# Supplementary Note: Single Mutations in a 67-Residue Minibinder Against a Rosid Fe2OG Dioxygenase Domain

## Sequences and site

The target was an Fe2OG dioxygenase domain-containing protein from rosids; the chain used may be one domain of it. Enzymes of this family typically use iron and 2-oxoglutarate to oxidize their substrates.

Target sequence: MLLLVAALHELDPLYKEFTYSSKISSLILSLGYRRPVIMQSMYIFKQPGIGGEVVPHQDNSFVYTDPTSCTGLWMALEDSTTVNGCLWAIPGSHKNGLVRRFIRGEKGVTFDRPSPSYQQKDFVPIEMKAGSIIAIHGDLIHQSFENLSSKSSHAYSLHVVQTDGCKWAQDNWIQREKMPEPHFVLP

Starting binder sequence: MKNKDMTFEEAVKLAVKLNESDDPDESVWAIIIDFDDEDDSFTIRLISEDYITYIPDGKVIKVPREK

Computed backbone of the complex, before any changes:
Amino acid sequence: MLLLVAALHELDPLYKEFTYSSKISSLILSLGYRRPVIMQSMYIFKQPGIGGEVVPHQDNSFVYTDPTSCTGLWMALEDSTTVNGCLWAIPGSHKNGLVRRFIRGEKGVTFDRPSPSYQQKDFVPIEMKAGSIIAIHGDLIHQSFENLSSKSSHAYSLHVVQTDGCKWAQDNWIQREKMPEPHFVLP
Amino acid sequence: MKNKDMTFEEAVKLAVKLNESDDPDESVWAIIIDFDDEDDSFTIRLISEDYITYIPDGKVIKVPREK
């Protein structure tokens, strides 16, 4: 079973303290953000024999800004391997730009275009030790497979967008009456 | 491949600056940071299409990525 908890950094004091830690803040600053907002945080549970697949996607599809600005930060909470459902990505795929958006329309949420076909041979595994952090370009095509092992695989992820010079799209599937407070603001 | 003398903040800024000056055809799609709790060291890997770039204490080492 794939279990996601959105906005965990807003609801849990321990996850809030981690999200705003000096290491995470330094990483976001160094990536060139001036007014970053953490739009989404997810605790990803891949229980033994139950943990499901996350199909190929680009993070900018879900946390779209104009122009695009997402960086996905993923922390492996346990060793992440090809056996327990690590990330897989198409190297260089971010250069082809964003292919579709996940938007809220009158009939509910949907993608605005059908998915392109992706070939499995183009994906490479991204294995990580527990405690490692990966920063993923928002247009990188990536996925994960189900956990087929006897061990769990847990990860914590953040989706960071820029709000200085980049505009949050109001038809994103995530609906907020007010934008979250920025992680920091440069003068 | 460990960073022992550079701070985390200094190393990440260098990694990003290296990425900004890269050939557009070899742009970095992922940055991986591994921590070693025993000696408080870390390793940064910049992952491009053809290379993994390490920056141990500011030294730039490019290794062909295994395909």

Every structure, contact and binding effect described here was computed, and none was measured.

The site combined a target helix (Lys23 to Leu31), a target strand (Gly131 to His137), and a largely nonpolar patch formed by Ala89, Pro91, Val124, Ile126 and Leu140, with His94 and Lys95 nearby. In the starting model, the binder's first helix lay along the target helix, where binder Glu9 hydrogen-bonded to target Ser26. The binder's first strand paired with the target strand through backbone hydrogen bonds at Ile31 and Ile33. Binder Trp29 filled much of the nonpolar patch, and binder Glu49 formed a salt bridge with target Lys95.

Each candidate below was compared with the reference, meaning the best design up to that point. The starting design was the first reference.

## The loop at position 65 and the first helix

The first candidate carried R65F. Arg65, in a binder loop near the C-terminus, rested against target Pro91. The mutation was predicted to weaken binding greatly, so the reference was kept. Phe65 found no lasting partner on the target, and the hydrogen bond from binder Glu9 to target Ser26 was also lost. The aromatic ring apparently did not replace the contact made by the longer, charged side chain.

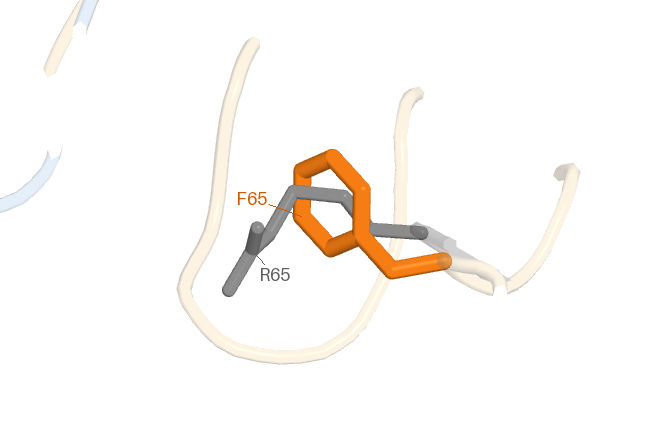
Close-up of R65F, with the old side chain in gray, the new one in orange and blue reserved for target residues, none of which is close enough to be drawn. Dashes in these pictures mark polar contacts in a single prediction; some don't hold up in repeat predictions, and the text doesn't count them.

The next mutation was K13Y, on the binder's first helix, where Lys13 lay against target Ser30. It underperformed the reference in silico by a wide margin and was not carried forward. Tyr13 made only slight contact with Ser30. A bulky ring was probably a poorer match for this small, polar residue than the flexible lysine.

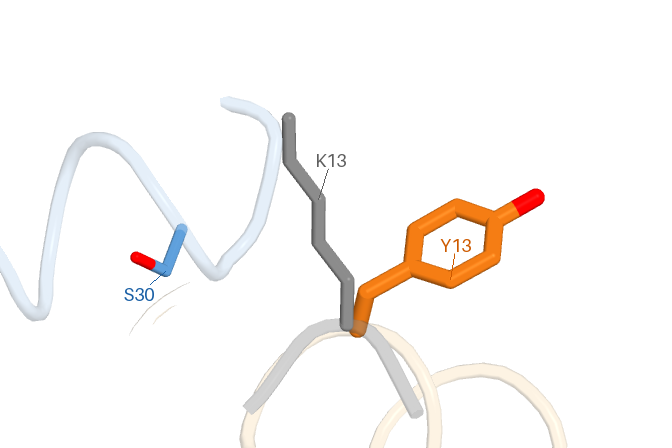
Close-up of K13Y, with target Ser30 drawn.

F8R changed a residue near the start of the same helix, where Phe8 only grazed target Lys23. The calculation disfavored this candidate, and the reference stood. Arg8 held no stable contact, and the hydrogen bond between binder Glu9 and target Ser26 disappeared. Repulsion between the new positive charge and Lys23 is a likely contributor.

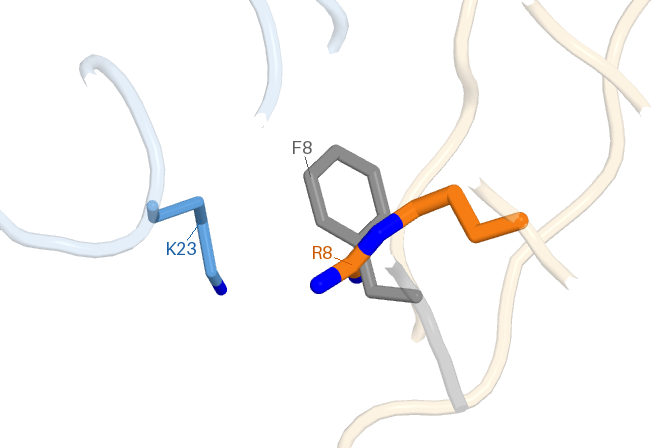
Close-up of F8R, with target Lys23 drawn.

K13F returned to position 13, again replacing the lysine that sat against target Ser30. By the model, this candidate was much less likely to bind, and the reference was unchanged. No reliable placement emerged for Phe13, so its contacts cannot be read. As with tyrosine, a large ring may simply have suited the spot badly.

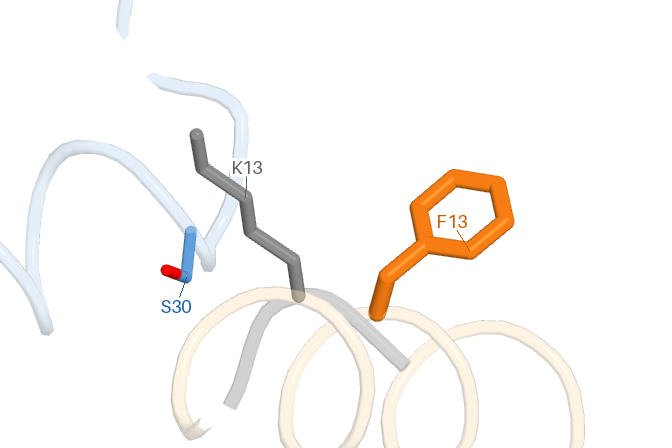
Close-up of K13F, with target Ser30 drawn.

## The first strand and the loop before it

I31L exchanged one nonpolar side chain for another on the binder's first strand. Ile31 paired with target Ala135 through backbone hydrogen bonding. Predicted affinity was essentially unchanged, and the reference was retained. Leu31 kept the same pairing, as expected for an interaction that does not depend directly on the side chain.

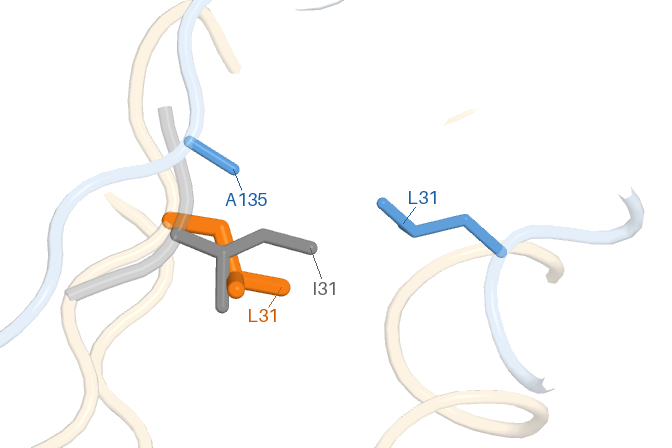
Close-up of I31L, with target Leu31 and Ala135 drawn.

S27H altered the loop leading into that strand, where Ser27 hydrogen-bonded to target His94. Predicted affinity was far lower, and the mutation was dropped. The model gave no trustworthy position for His27. The larger ring may have been hard to fit where a small hydroxyl-bearing side chain had been.

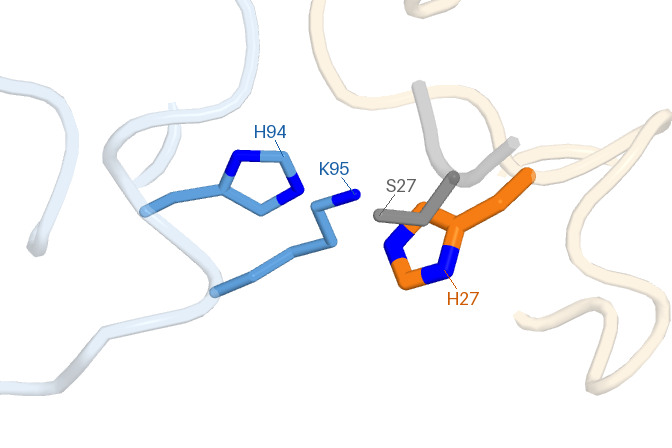
Close-up of S27H, with target His94 and Lys95 drawn.

I31E placed an acid at position 31, where the reference isoleucine shared backbone hydrogen bonding with target Ala135. The calculation strongly disfavored it, leaving the reference in place. The pairing with Ala135 survived, so the listed contacts do not explain the drop. Putting a charge where a nonpolar side chain had been is one plausible cause.

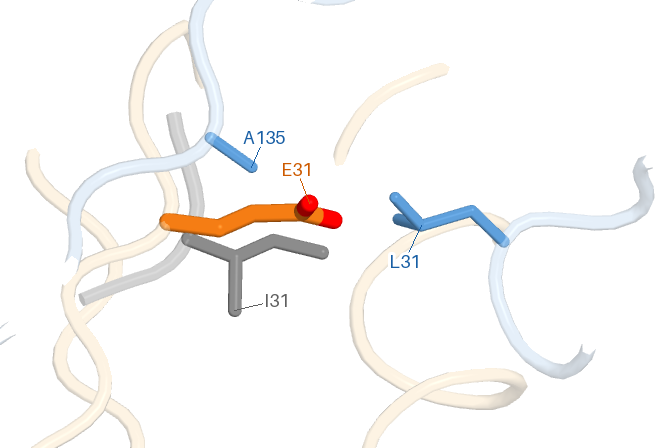
Close-up of I31E, with target Leu31 and Ala135 drawn.

## The second strand and the core of the first

R45L was on the binder's second strand, where Arg45 came only loosely near target Glu127. The candidate performed on a par with the reference in silico and did not replace it. Leu45 had no steady contact. Elsewhere, the backbone of binder Glu20 gained a hydrogen bond to target Lys95, while binder Trp29 lost its contact with target Leu140. Because Arg45 had contributed little contact, its removal may have cost little.

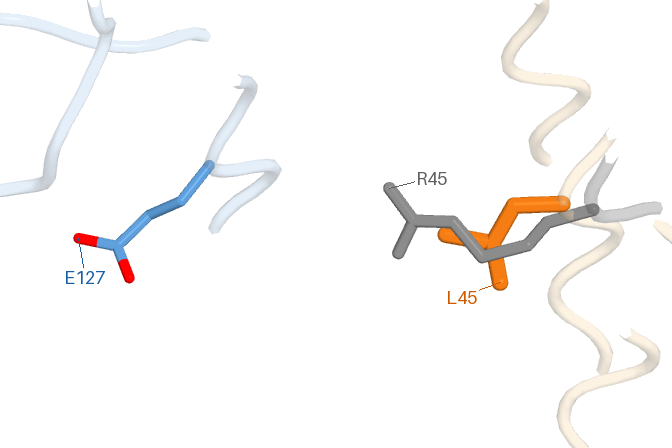
Close-up of R45L, with target Glu127 drawn.

A30M enlarged a small side chain at the start of the binder's first strand. Ala30 touched only target Ile134. This candidate was predicted to strengthen binding and became the new reference. Met30 reached target Ala89, Pro91, Ile126, Ile134 and Leu140. Binder Trp29 gave up Ala89, Pro91 and Val124 but gained target Leu31, while binder Val28 now met Pro91 and formed backbone hydrogen bonding with Gly92. The longer, flexible, nonpolar side chain probably suited this greasy patch.

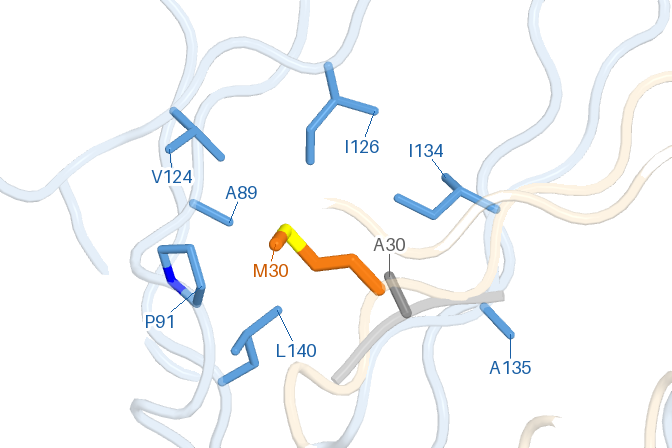
Close-up of A30M, with target Ala89, Pro91, Val124, Ile126, Ile134, Ala135 and Leu140 drawn.

With A30M in place, I33F tested a ring farther along the strand. Ile33 rested on target Leu27 and shared backbone hydrogen bonding with target Ile133. The candidate fell far behind the reference in silico and was set aside. Phe33 kept both interactions and added side-chain contact with Ile133, but binder Val28 lost Pro91 and Gly92, and binder Phe8 lost Ser26. The bulkier ring may have disturbed the neighboring fit.

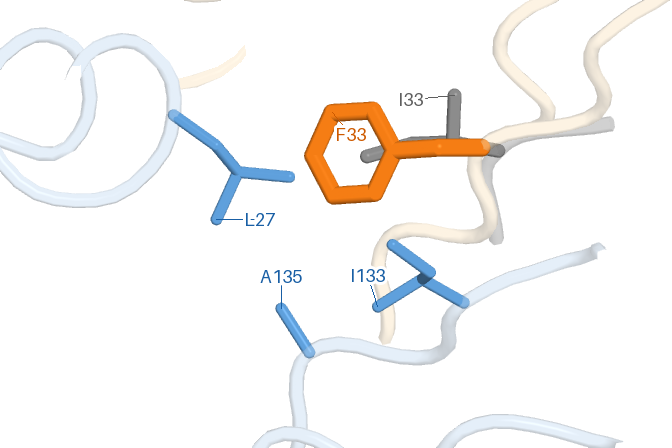
Close-up of I33F, with target Leu27, Ile133 and Ala135 drawn.

## The helix face and the loop at position 28

V16E introduced an acid on the binder's first helix, where Val16 lay against target Leu31. Binding was predicted to weaken severely, and the reference remained. The modelled position of Glu16 was too uncertain to interpret. A negative charge is a poor substitute for a nonpolar side chain beside leucine, which may account for the result.

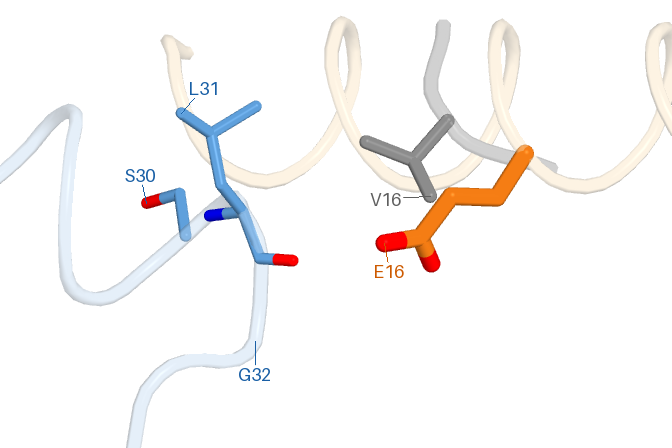
Close-up of V16E, with target Ser30, Leu31 and Gly32 drawn.

V28I added a little bulk in the binder loop before the first strand. Val28 met target Pro91 and shared backbone hydrogen bonding with target Gly92. The model rated this candidate less likely to bind, so valine stayed. Ile28 lost both interactions and merely brushed target His94. Binder Trp29 gained backbone hydrogen bonding with target His137, but binder Val12 lost Leu31. Even this small increase in size may have been awkward here.

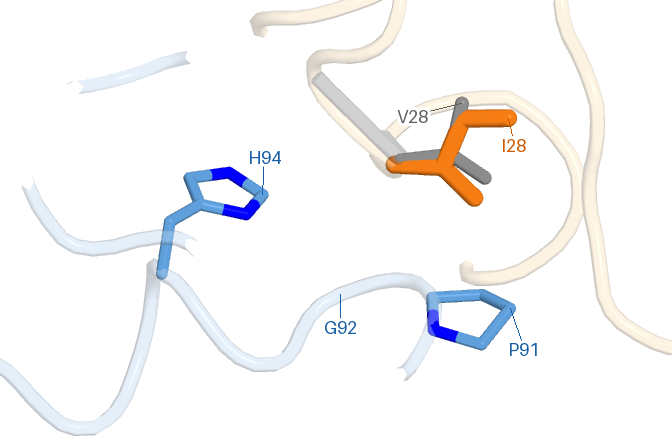
Close-up of V28I, with target Pro91, Gly92 and His94 drawn.

## Positions 30 and 9

M30Y replaced the methionine that touched target Ala89, Pro91, Ile126, Ile134 and Leu140. It was strongly disfavored by the calculation, and Met30 was kept. Tyr30 retained Ala89, Ile126 and Ile134 but lost the other two. Although binder Asp37 gained a salt bridge with target Lys23, binder Val28 lost its contacts with Pro91 and Gly92. The rigid ring was probably less adaptable than methionine.

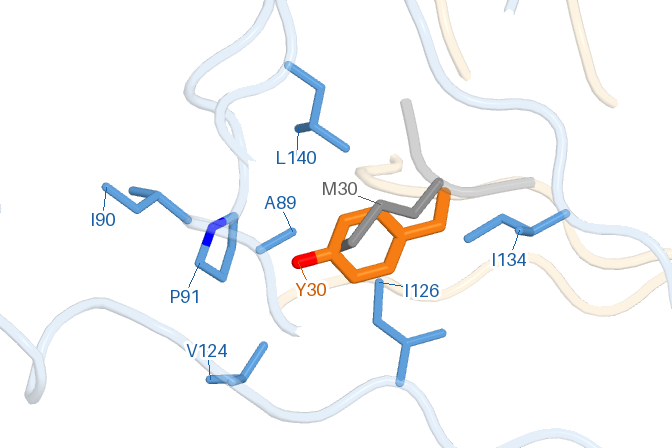
Close-up of M30Y, with target Ala89, Ile90, Pro91, Val124, Ile126, Ile134 and Leu140 drawn.

M30K tested a positive charge at the same position, against the same five methionine contacts. Predicted affinity fell sharply, and the reference did not change. Lys30 could not be placed with confidence. A charged group would be expected to fare poorly in such nonpolar surroundings.

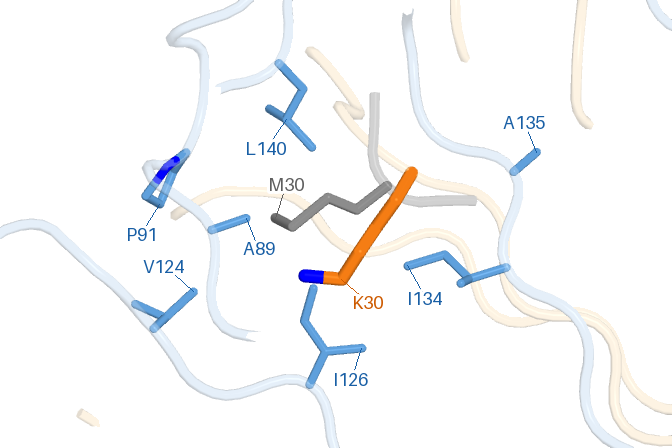
Close-up of M30K, with target Ala89, Pro91, Val124, Ile126, Ile134, Ala135 and Leu140 drawn.

E9L removed the acid that hydrogen-bonded from the binder's first helix to target Ser26. This candidate was much less likely to bind, by the model, and Glu9 was retained. Leu9 came only marginally near Ser26 and Ser30. Leucine cannot supply a side-chain hydrogen bond, which probably mattered beside these serines.

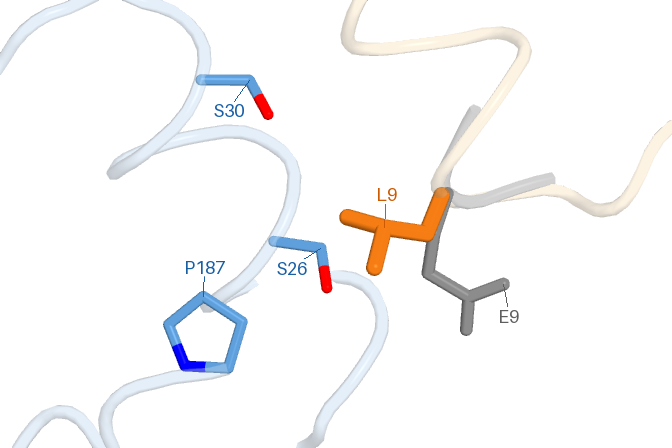
Close-up of E9L, with target Ser26, Ser30 and Pro187 drawn.

## The far end of the first strand

F35Y added a hydroxyl to the ring that lay over target Lys23 and Ile133. The prediction was practically level with the reference, which was kept. Tyr35 settled against target Gly131, and its backbone hydrogen-bonded to target Ser132. The aromatic ring common to both residues may explain the tolerance.

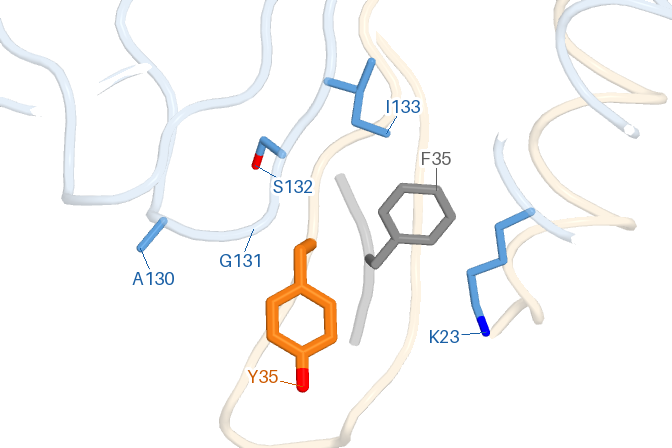
Close-up of F35Y, with target Lys23, Ala130, Gly131, Ser132 and Ile133 drawn.

D34S changed the acid that hydrogen-bonded to target Ser132. Binding was predicted to weaken greatly, so Asp34 stayed. Ser34 still hydrogen-bonded to Ser132, and that contact therefore cannot explain the result. Loss of the negative charge is a possible cause.

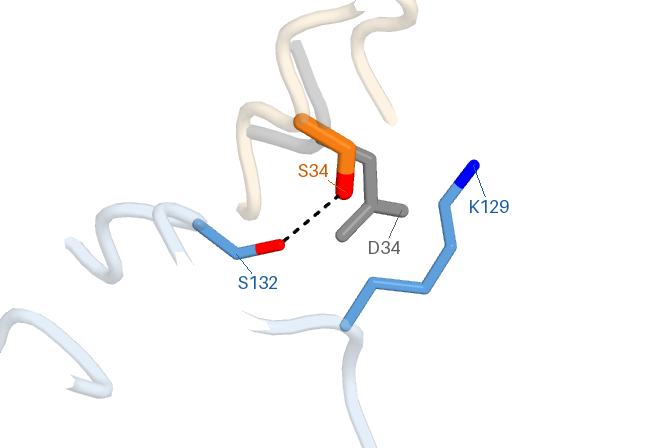
Close-up of D34S, with target Lys129 and Ser132 drawn.

I32V trimmed the side chain that touched target Ile126 and Ile134. The candidate outperformed the reference in silico and replaced it. Val32 kept Ile134 but lost Ile126. Binder Phe8 gained target Lys23, and binder Trp29 gained backbone hydrogen bonding with target His137. The smaller side chain may have eased the fit, though the contacts do not settle the matter.

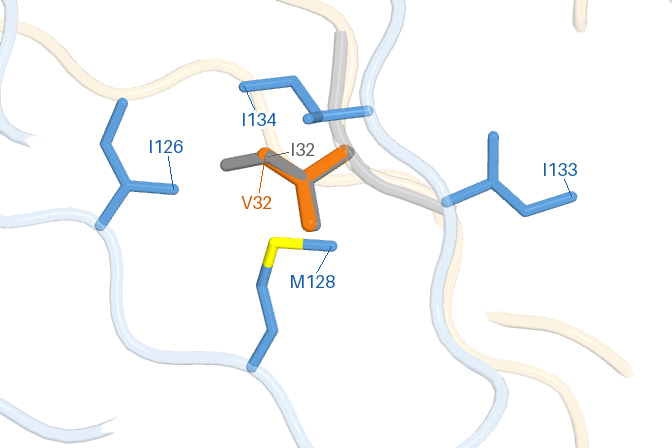
Close-up of I32V, with target Ile126, Met128, Ile133 and Ile134 drawn.

## The final design

The best design combined A30M and I32V, and its predicted binding was far stronger than that of the starting design.

Final binder sequence: MKNKDMTFEEAVKLAVKLNESDDPDESVWMIVIDFDDEDDSFTIRLISEDYITYIPDGKVIKVPREK

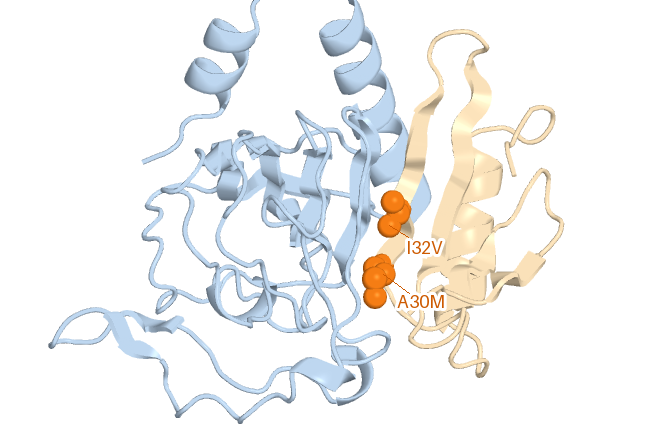
The whole final complex, with the target in pale blue, the binder in pale orange and the side chains that differ from the start shown as orange spheres.

## What this target wants from a binder

Along the target helix, the predictions favored a varied binder face: Phe8 rather than arginine near Lys23, an acid at position 9 for Ser26, lysine rather than an aromatic ring at position 13, and nonpolar Val16 beside Leu31. In the loop before the strand, they favored small Ser27 and compact Val28 over the larger residues tried.

On the binder's first strand, position 30 called for a flexible nonpolar side chain: methionine surpassed alanine, while tyrosine and lysine fared badly. Position 31 accepted isoleucine or leucine but not glutamate. Valine was preferred to isoleucine at position 32, isoleucine to phenylalanine at 33, and aspartate to serine at 34, although the reasons at 32 and 34 remain unclear. Either phenylalanine or tyrosine served at 35.

At the edges, arginine was favored over phenylalanine at position 65, whereas position 45 tolerated leucine in the starting design. Overall, the predictions advise against charges at the nonpolar positions 16, 30 and 31, and against extra bulk where the fit is close. They also show that keeping a hydrogen bond does not by itself preserve predicted affinity.